Mutating a nanobody against an HP0495 family protein

The target is an HP0495 family protein from Desulfogranum, or possibly one domain of it.

Target sequence: MKKKTLNIPVEGCKPEISYPCLWQYKIIGTDRDSIIDAVMDLLPTTDHLLANSHTSSGGRYVSMNLELVVQSEEQRLSLYDQLVKNPVIKIVL

Starting nanobody, numbered sequentially along the chain: QVQLQESGGGLVQAGGSLRLSCAASGTISSLGRMGWYRQAPGKERELVAGISREGTAFYADSVKSRFTISRDNAKNTVYLQMNSLKPEDTAVYYCAADEYRSSVLDYWGQGTQVTVSS

The two are predicted to dock like this:
């Protein structure tokens, strides 16, 4: 779903993203191996880096950073959408 | 089981250059993806540069054109050439790697300090 993110006071402050660029998604869920499998299914041949990040809820949640070069806004938003839709993933930032 | 050891850090004046090396040792079949991360005091660790097994490099915007990552797969070593250094590049630099066919950077070095004075 397209989200309305701008109004007149804020529209002048939104930076433009120049593609291609290195992008980070922070992926939060409850099971590390499930998150790894979800990323591998989504990006089987695309160069990316996946690493653990901070555990924020006393070890109940796993946080991972996914970093890759995105070629377009369409790719960036499509990847976001596919990550958010995966039931093993609780939050994507 | 696998150990990564960084070297080449040190003190350098702004505008100067350093070359970091990261050698892998221990029980490994081959390295997969590798990266350099850095962490300044009070900040989260951030990706500086990554490189695929095939040699495709990625860079954080803040270091593009100034830093070059490269690898020598025969030596299980990754390098970071850092040119035009700035005081904001001051950090501990960590090497990270996965094994081939692994999808997660599970091997981390202990870090090497880079300090850029003005």
């Amino acid at each position: 779903m397209k989200k309305k993110t701008l109004n007149i006071p804020v529209e002048g402050c939104k930076p433009e993203i120049s593609y291609p660029c290195l992008w980070q998604y922070k992926i939060i869920g409850t099971d590390r191996d499930s998150i790894i499998d979800a990323v591998m299914d989504l990006l089987p041949t695309t160069d990316h880096l996946l690493a653990n990040s901070h555990t924020s809820s006393g070890g109940r949640y796993v946080s991972m950073n996914l970093e890759l070069v995105v070629q377009s806004e369409e790719q960036r938003l499509s990847l976001y959408d596919q990550l958010v839709k995966n039931p093993v993933i609780k939050i994507v930032l | 089981q696998v150990q990564l050891q960084e070297s080449g850090g040190g003190l350098v004046q702004a505008g100067g250059s350093l070359r970091l090396s990261c050698a892998a040792s221990g029980t490994i079949s081959s390295l997969g993806r590798m990266g350099w991360y850095r962490q300044a005091p009070g900040k989260e660790r951030e990706l500086v540069a990554g490189i695929s097994r095939e040699g495709t490099a990625f860079y954080a915007d803040s270091v593009k054109s100034r830093f070059t990552i490269s690898r020598d797969n025969a030596k299980n070593t990754v390098y970071l050439q850092m040119n035009s250094l700035k005081p904001e590049d001051t950090a501990v630099y960590y090497c990270a790697a996965d094994e081939y066919r692994s999808s997660v950077l599970d091997y981390w070095g202990q870090g090497t300090q880079v300090t850029v004075s003005s």

All structures here, and all judgments of whether a mutation helps or harms binding, are computed rather than measured.

The first candidate makes Y59->L in the binder's CDR2, where the tyrosine only grazes target L22. It ranks worse than the starting design, which remains the running best. The model cannot place the variant confidently on the target, an effect that so marginal a contact does not explain.

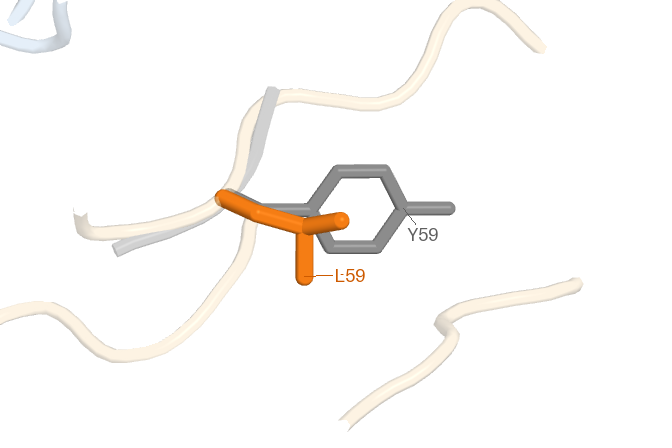
Y59->L, with the old side chain gray and the new one orange; target residues are blue in close-ups, but none is near enough to be drawn here. Each close-up shows one of several predicted models, with close polar atoms joined by dashes; the discussion ignores those that don't recur across predictions.

Next door in CDR2, F58->T replaces a phenylalanine that rests against target L22, L49 and V69. The mutation is predicted to be very damaging, and no reliable pose emerges. Threonine is probably too small and polar to cover this hydrophobic patch as the ring does.

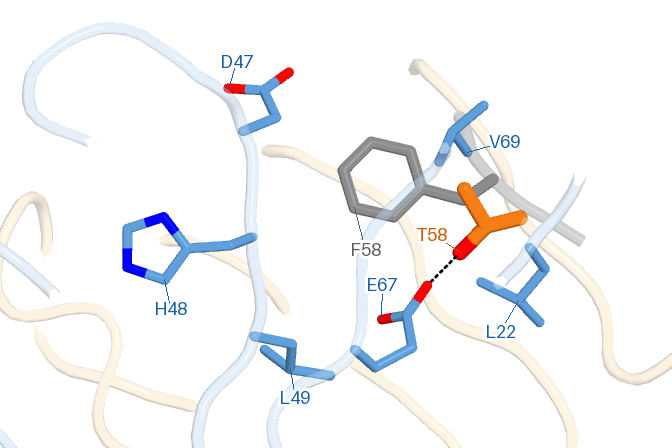
F58->T with target L22, D47, H48, L49, E67 and V69.

In CDR1, R33->N changes an arginine that lies against target H48 and L49 and hydrogen-bonds to both the backbone and side chain of H48. This candidate ranks worse than the starting design. Its placement is uncertain, but the much shorter asparagine may simply fail to reach those residues.

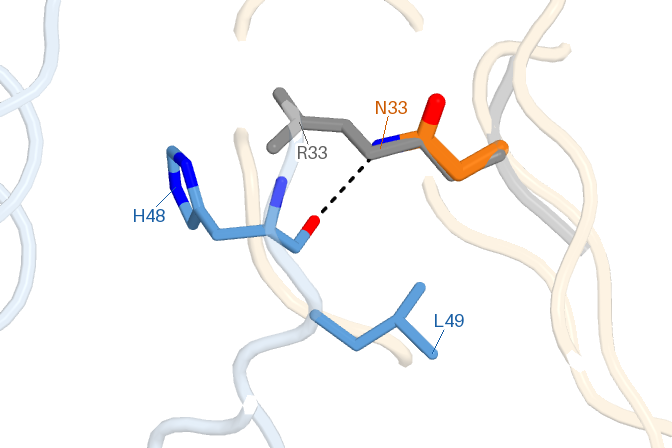
R33->N with target H48 and L49.

The next candidate pairs F58->Y with Y59->F, moving a hydroxyl from the ring that brushes target L22 to the ring that covers target L22, L49 and V69. It ranks far worse, with no dependable binding mode. A polar group on the hydrophobic patch is a plausible cause, although this pair alone cannot separate the two mutations.

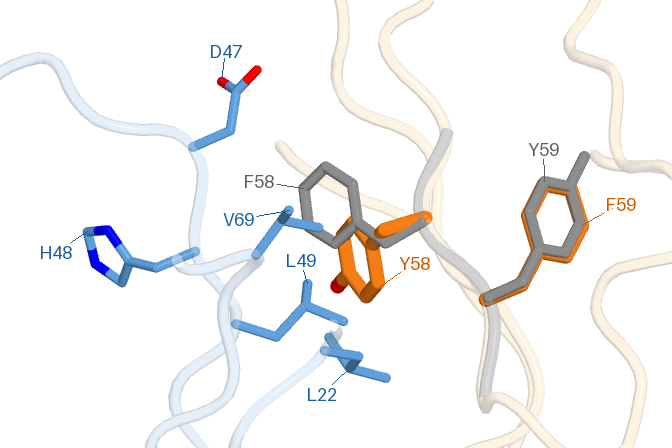
F58->Y and Y59->F laid onto the earlier design's pose, with target L22, D47, H48, L49 and V69.

R33->K puts a different positive side chain in place of the CDR1 arginine that hydrogen-bonds to target H48 and touches L49. This is predicted to be advantageous, and K33 enters the running best. The lysine still lies against H48 and L49, though without the hydrogen bonds in this model. Taken with the asparagine result, this suggests that a long, positive side chain suits the site, but the contacts do not explain why lysine beats arginine.

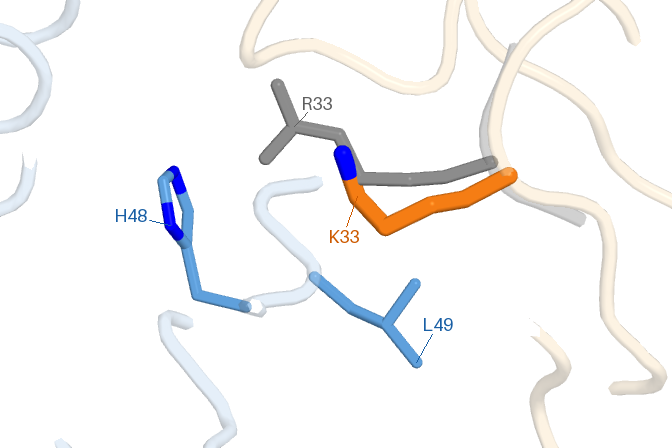
R33->K with target H48 and L49.

With K33 in place, F58->Y is tried alone. In the running best, the phenylalanine contacts target D47, L49 and V69. The candidate ranks far worse and cannot be positioned with confidence. Here the added hydroxyl is enough to do the harm, perhaps because it crowds the patch or is buried without a hydrogen-bond partner.

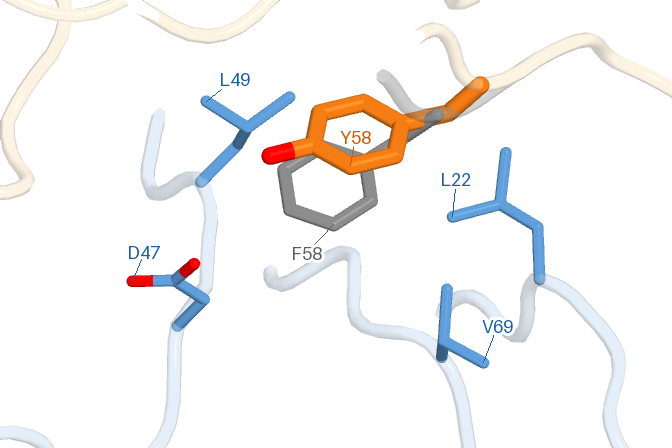
F58->Y with target L22, D47, L49 and V69.

In CDR3, S103->Y replaces a serine that touches target M40 and hydrogen-bonds to target H48. It ranks better, so the running best now carries K33 and Y103. The tyrosine gives up the hydrogen bond and lies across I36 and M40 on the target's helix, and covering more of this nonpolar surface is the likely benefit. Elsewhere, binder F58, D61 and V104 pick up contacts with target L22, C21 and R32, respectively. Binder E44 loses a salt bridge to target K26, and F58 no longer meets target D47.

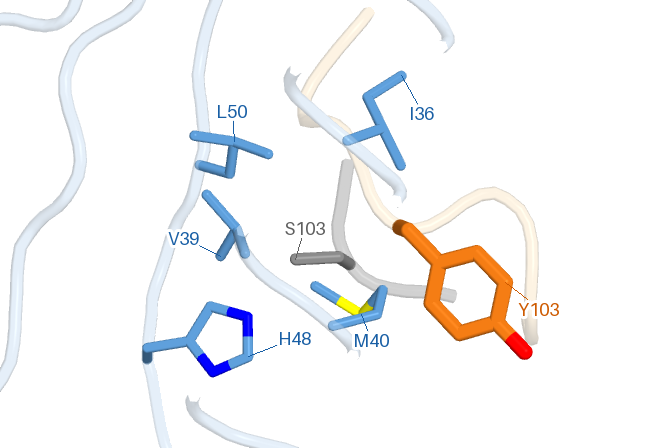
S103->Y with target I36, V39, M40, H48 and L50.

V104->S alters the neighboring CDR3 residue, a valine nestled among target R32, I36, L50, A51 and M64. The mutation is predicted to be severely damaging, and the model finds no convincing pose. Serine probably leaves this largely hydrophobic pocket between helix and strands underfilled, while bringing a hydroxyl into it.

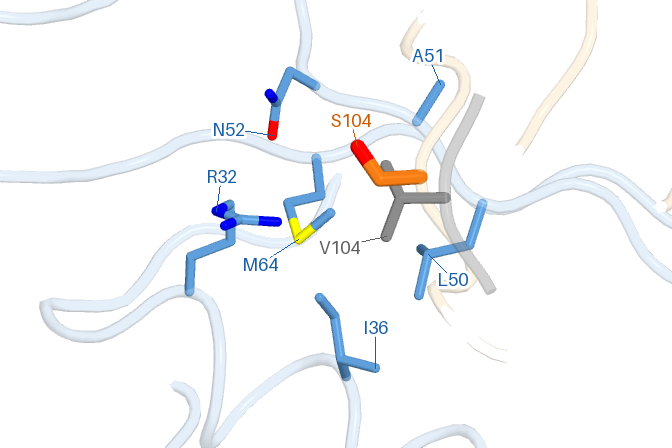
V104->S with target R32, I36, L50, A51, N52 and M64.

V104->K exchanges the same valine, in the same pocket, for a long, charged side chain. This candidate ranks far worse than the running best and also lacks a trustworthy placement. Burying a charge is costly, and the nearby target R32 may repel the lysine as well.

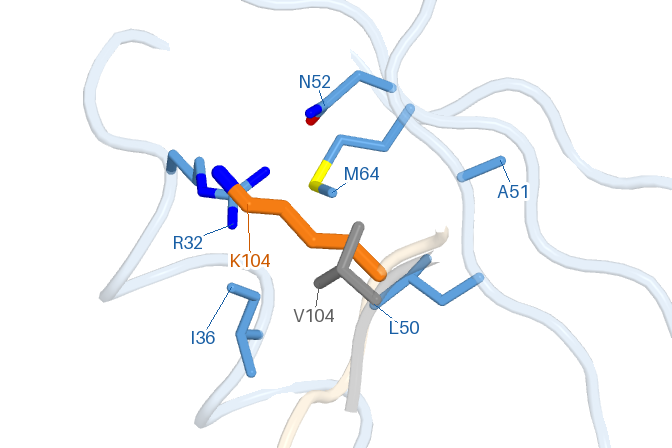
V104->K laid onto the earlier design's pose, with target R32, I36, L50, A51, N52 and M64.

Two CDR2 mutations come together in G50->Q and F58->V. The glycine just reaches target L49, while the phenylalanine covers target L22, L49 and V69. The pair ranks far worse, and the binder shifts on the target. V58 keeps L22 and V69 but loses L49, and Q50 only skims target L22, L49 and E67. Binder L47, D61 and V104 also part from target L49, C21 and R32, respectively.

New salt bridges join binder K33 to target D47 and binder E44 to target K26, and binder Y37 meets target E67. These gains apparently cannot make up for the lost packing, though neither mutation can be blamed alone.

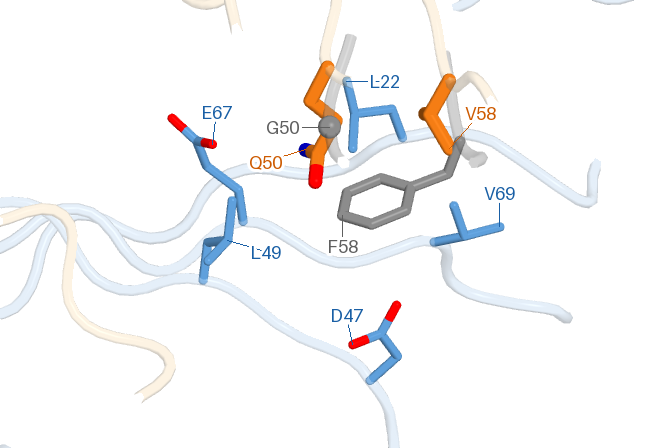
G50->Q and F58->V with target L22, D47, L49, E67 and V69.

Back in CDR3, Y103->Q and D106->N replace the tyrosine on target I36 and M40 and an aspartate that forms a salt bridge with target R32. Together they are predicted to be highly damaging. Q103 retains only M40, and N106 has no salt bridge, just a faint contact with target N52. Binder V104 loses target R32 and A51, and binder D61 loses target C21. Both the reduced cover of the helix and the missing charge could contribute.

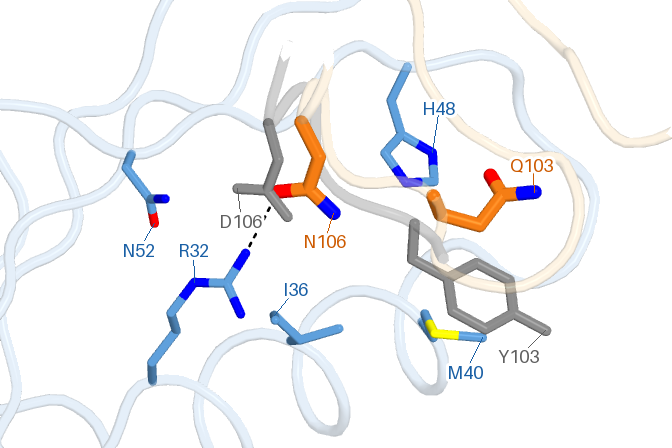
Y103->Q and D106->N with target R32, I36, M40, H48 and N52.

Another candidate combines S52->N and A57->P in CDR2. The serine is only just within reach of target D47, and the alanine has no lasting contact with the target. The candidate ranks better, and both mutations join K33 and Y103 in the running best. Binder N52 now rests against D47 and hydrogen-bonds to it, while P57 still makes no steady contact. The longer amide plausibly reaches the carboxylate more easily, and proline may stiffen the loop, but the credit cannot be divided between them.

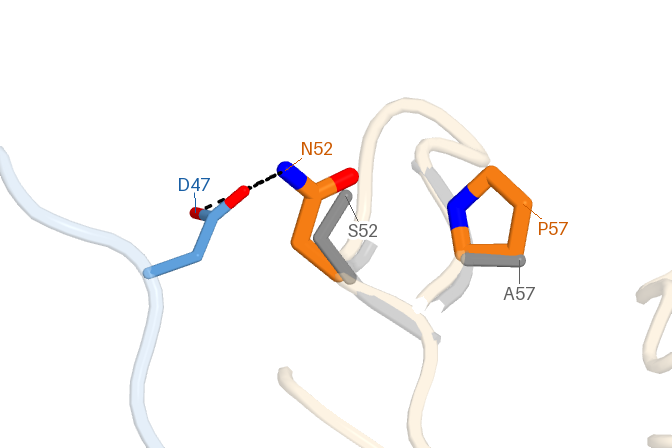
S52->N and A57->P with target D47.

N52->R then changes the binder asparagine that hydrogen-bonds to target D47. It ranks far worse, and no well-defined complex is predicted. Although arginine could in principle pair with aspartate, it may be too bulky for a space that accepts serine and asparagine. Opposite charges help only if the geometry lets them meet.

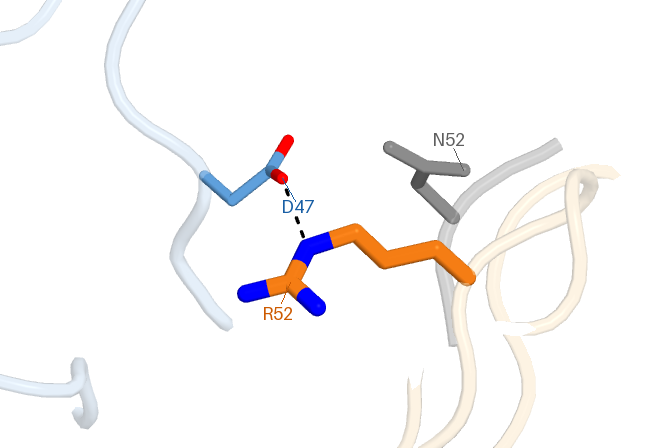
Binder N52->R with target D47.

K33->N in CDR1 is next combined with G50->L in CDR2. In the current running best, the lysine hydrogen-bonds to the backbone of target H48 and leans on target L49, which the glycine lightly touches. The combination is predicted to be very damaging and leaves the pose unresolved. Asparagine at 33 has already fared poorly in the starting design, and leucine may crowd position 50, but their separate effects here are unknown.

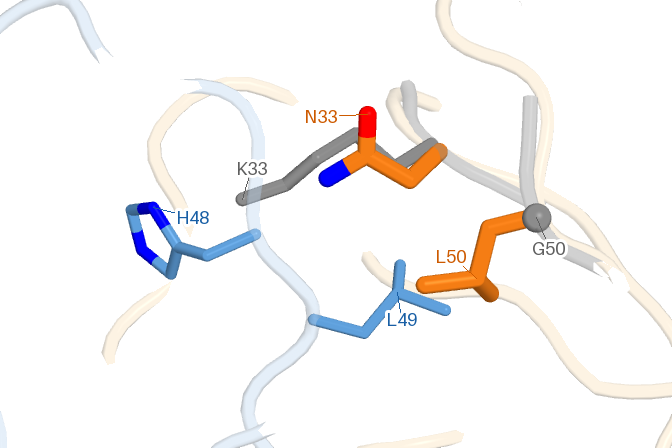
K33->N and G50->L laid onto the earlier design's pose, with target H48 and L49.

V104->L gives a slightly larger hydrophobic side chain to the CDR3 position surrounded by target R32, I36, L50, A51 and M64. The candidate ranks far worse. Leucine keeps these neighbors except M64, but binder K33 loses its hydrogen bond to the target H48 backbone, and binder D106 loses its salt bridge to target R32. Alongside serine and lysine, this suggests that the pocket selects for shape as well as hydrophobicity, and that a poor fit can disturb contacts elsewhere.

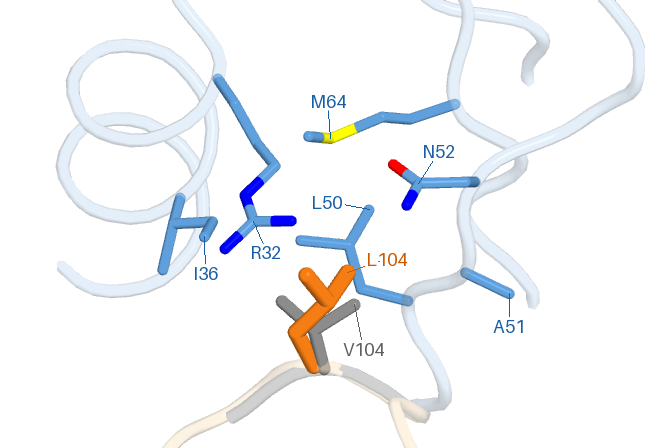
V104->L with target R32, I36, L50, A51, N52 and M64.

D106->L puts a nonpolar residue in place of the CDR3 aspartate that pairs with target R32. It is predicted to be strongly damaging, with no credible pose. Leucine cannot form the salt bridge, so the lost charge is the likely reason, which also fits the earlier candidate containing D106->N.

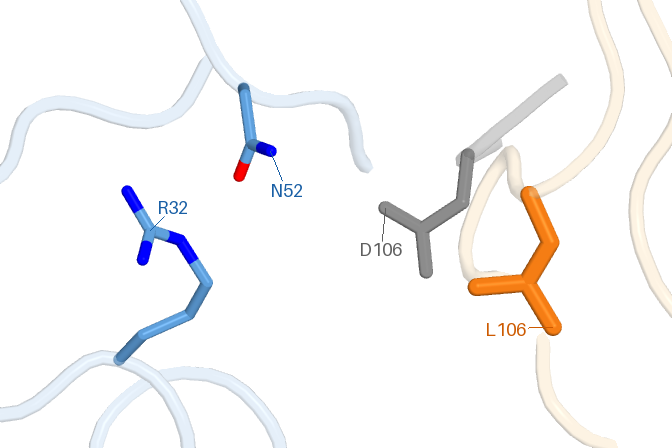
D106->L with target R32 and N52.

The best design overall carries R33->K, S52->N, A57->P and S103->Y. It ranks far better than the starting design, and its interface is predicted with confidence.

Final sequence: QVQLQESGGGLVQAGGSLRLSCAASGTISSLGKMGWYRQAPGKERELVAGINREGTPFYADSVKSRFTISRDNAKNTVYLQMNSLKPEDTAVYYCAADEYRSYVLDYWGQGTQVTVSS

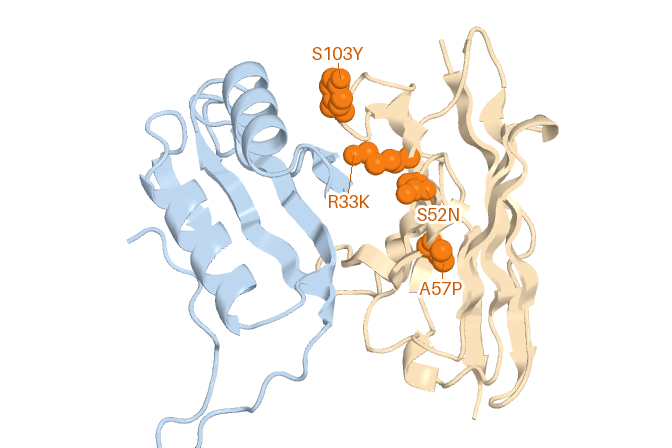
The whole final complex, with the target pale blue, the binder pale orange and the side chains that differ from the start as orange spheres.

The predictions favor a binder that covers two hydrophobic areas of this target with closely fitting side chains. On the strand surface around target L22, L49 and V69, they favor phenylalanine at binder position 58, with framework L47 alongside. Toward the helix, they favor valine at 104 in the pocket by target I36, L50 and M64, and tyrosine at 103 over target I36 and M40. Binder L105, never mutated here, adds a backbone-to-backbone hydrogen bond with target L50.

Around these areas, the favored polar residues have the appropriate reach and charge: lysine at 33 for the target H48 backbone, aspartate at 106 for target R32, and asparagine at 52, introduced together with proline at 57, for target D47. Framework Y37 also hydrogen-bonds to target E67, and framework D61 touches target C21.

The predictions argue against shrinking binder F58 or giving it a hydroxyl, putting a polar, charged or larger residue at 104, shortening 33 to asparagine, placing arginine at 52, or removing the charge at 106. Binder Y59 and G50 also seem best kept, although the role of Y59 is unexplained and G50 is only ever changed alongside another mutation.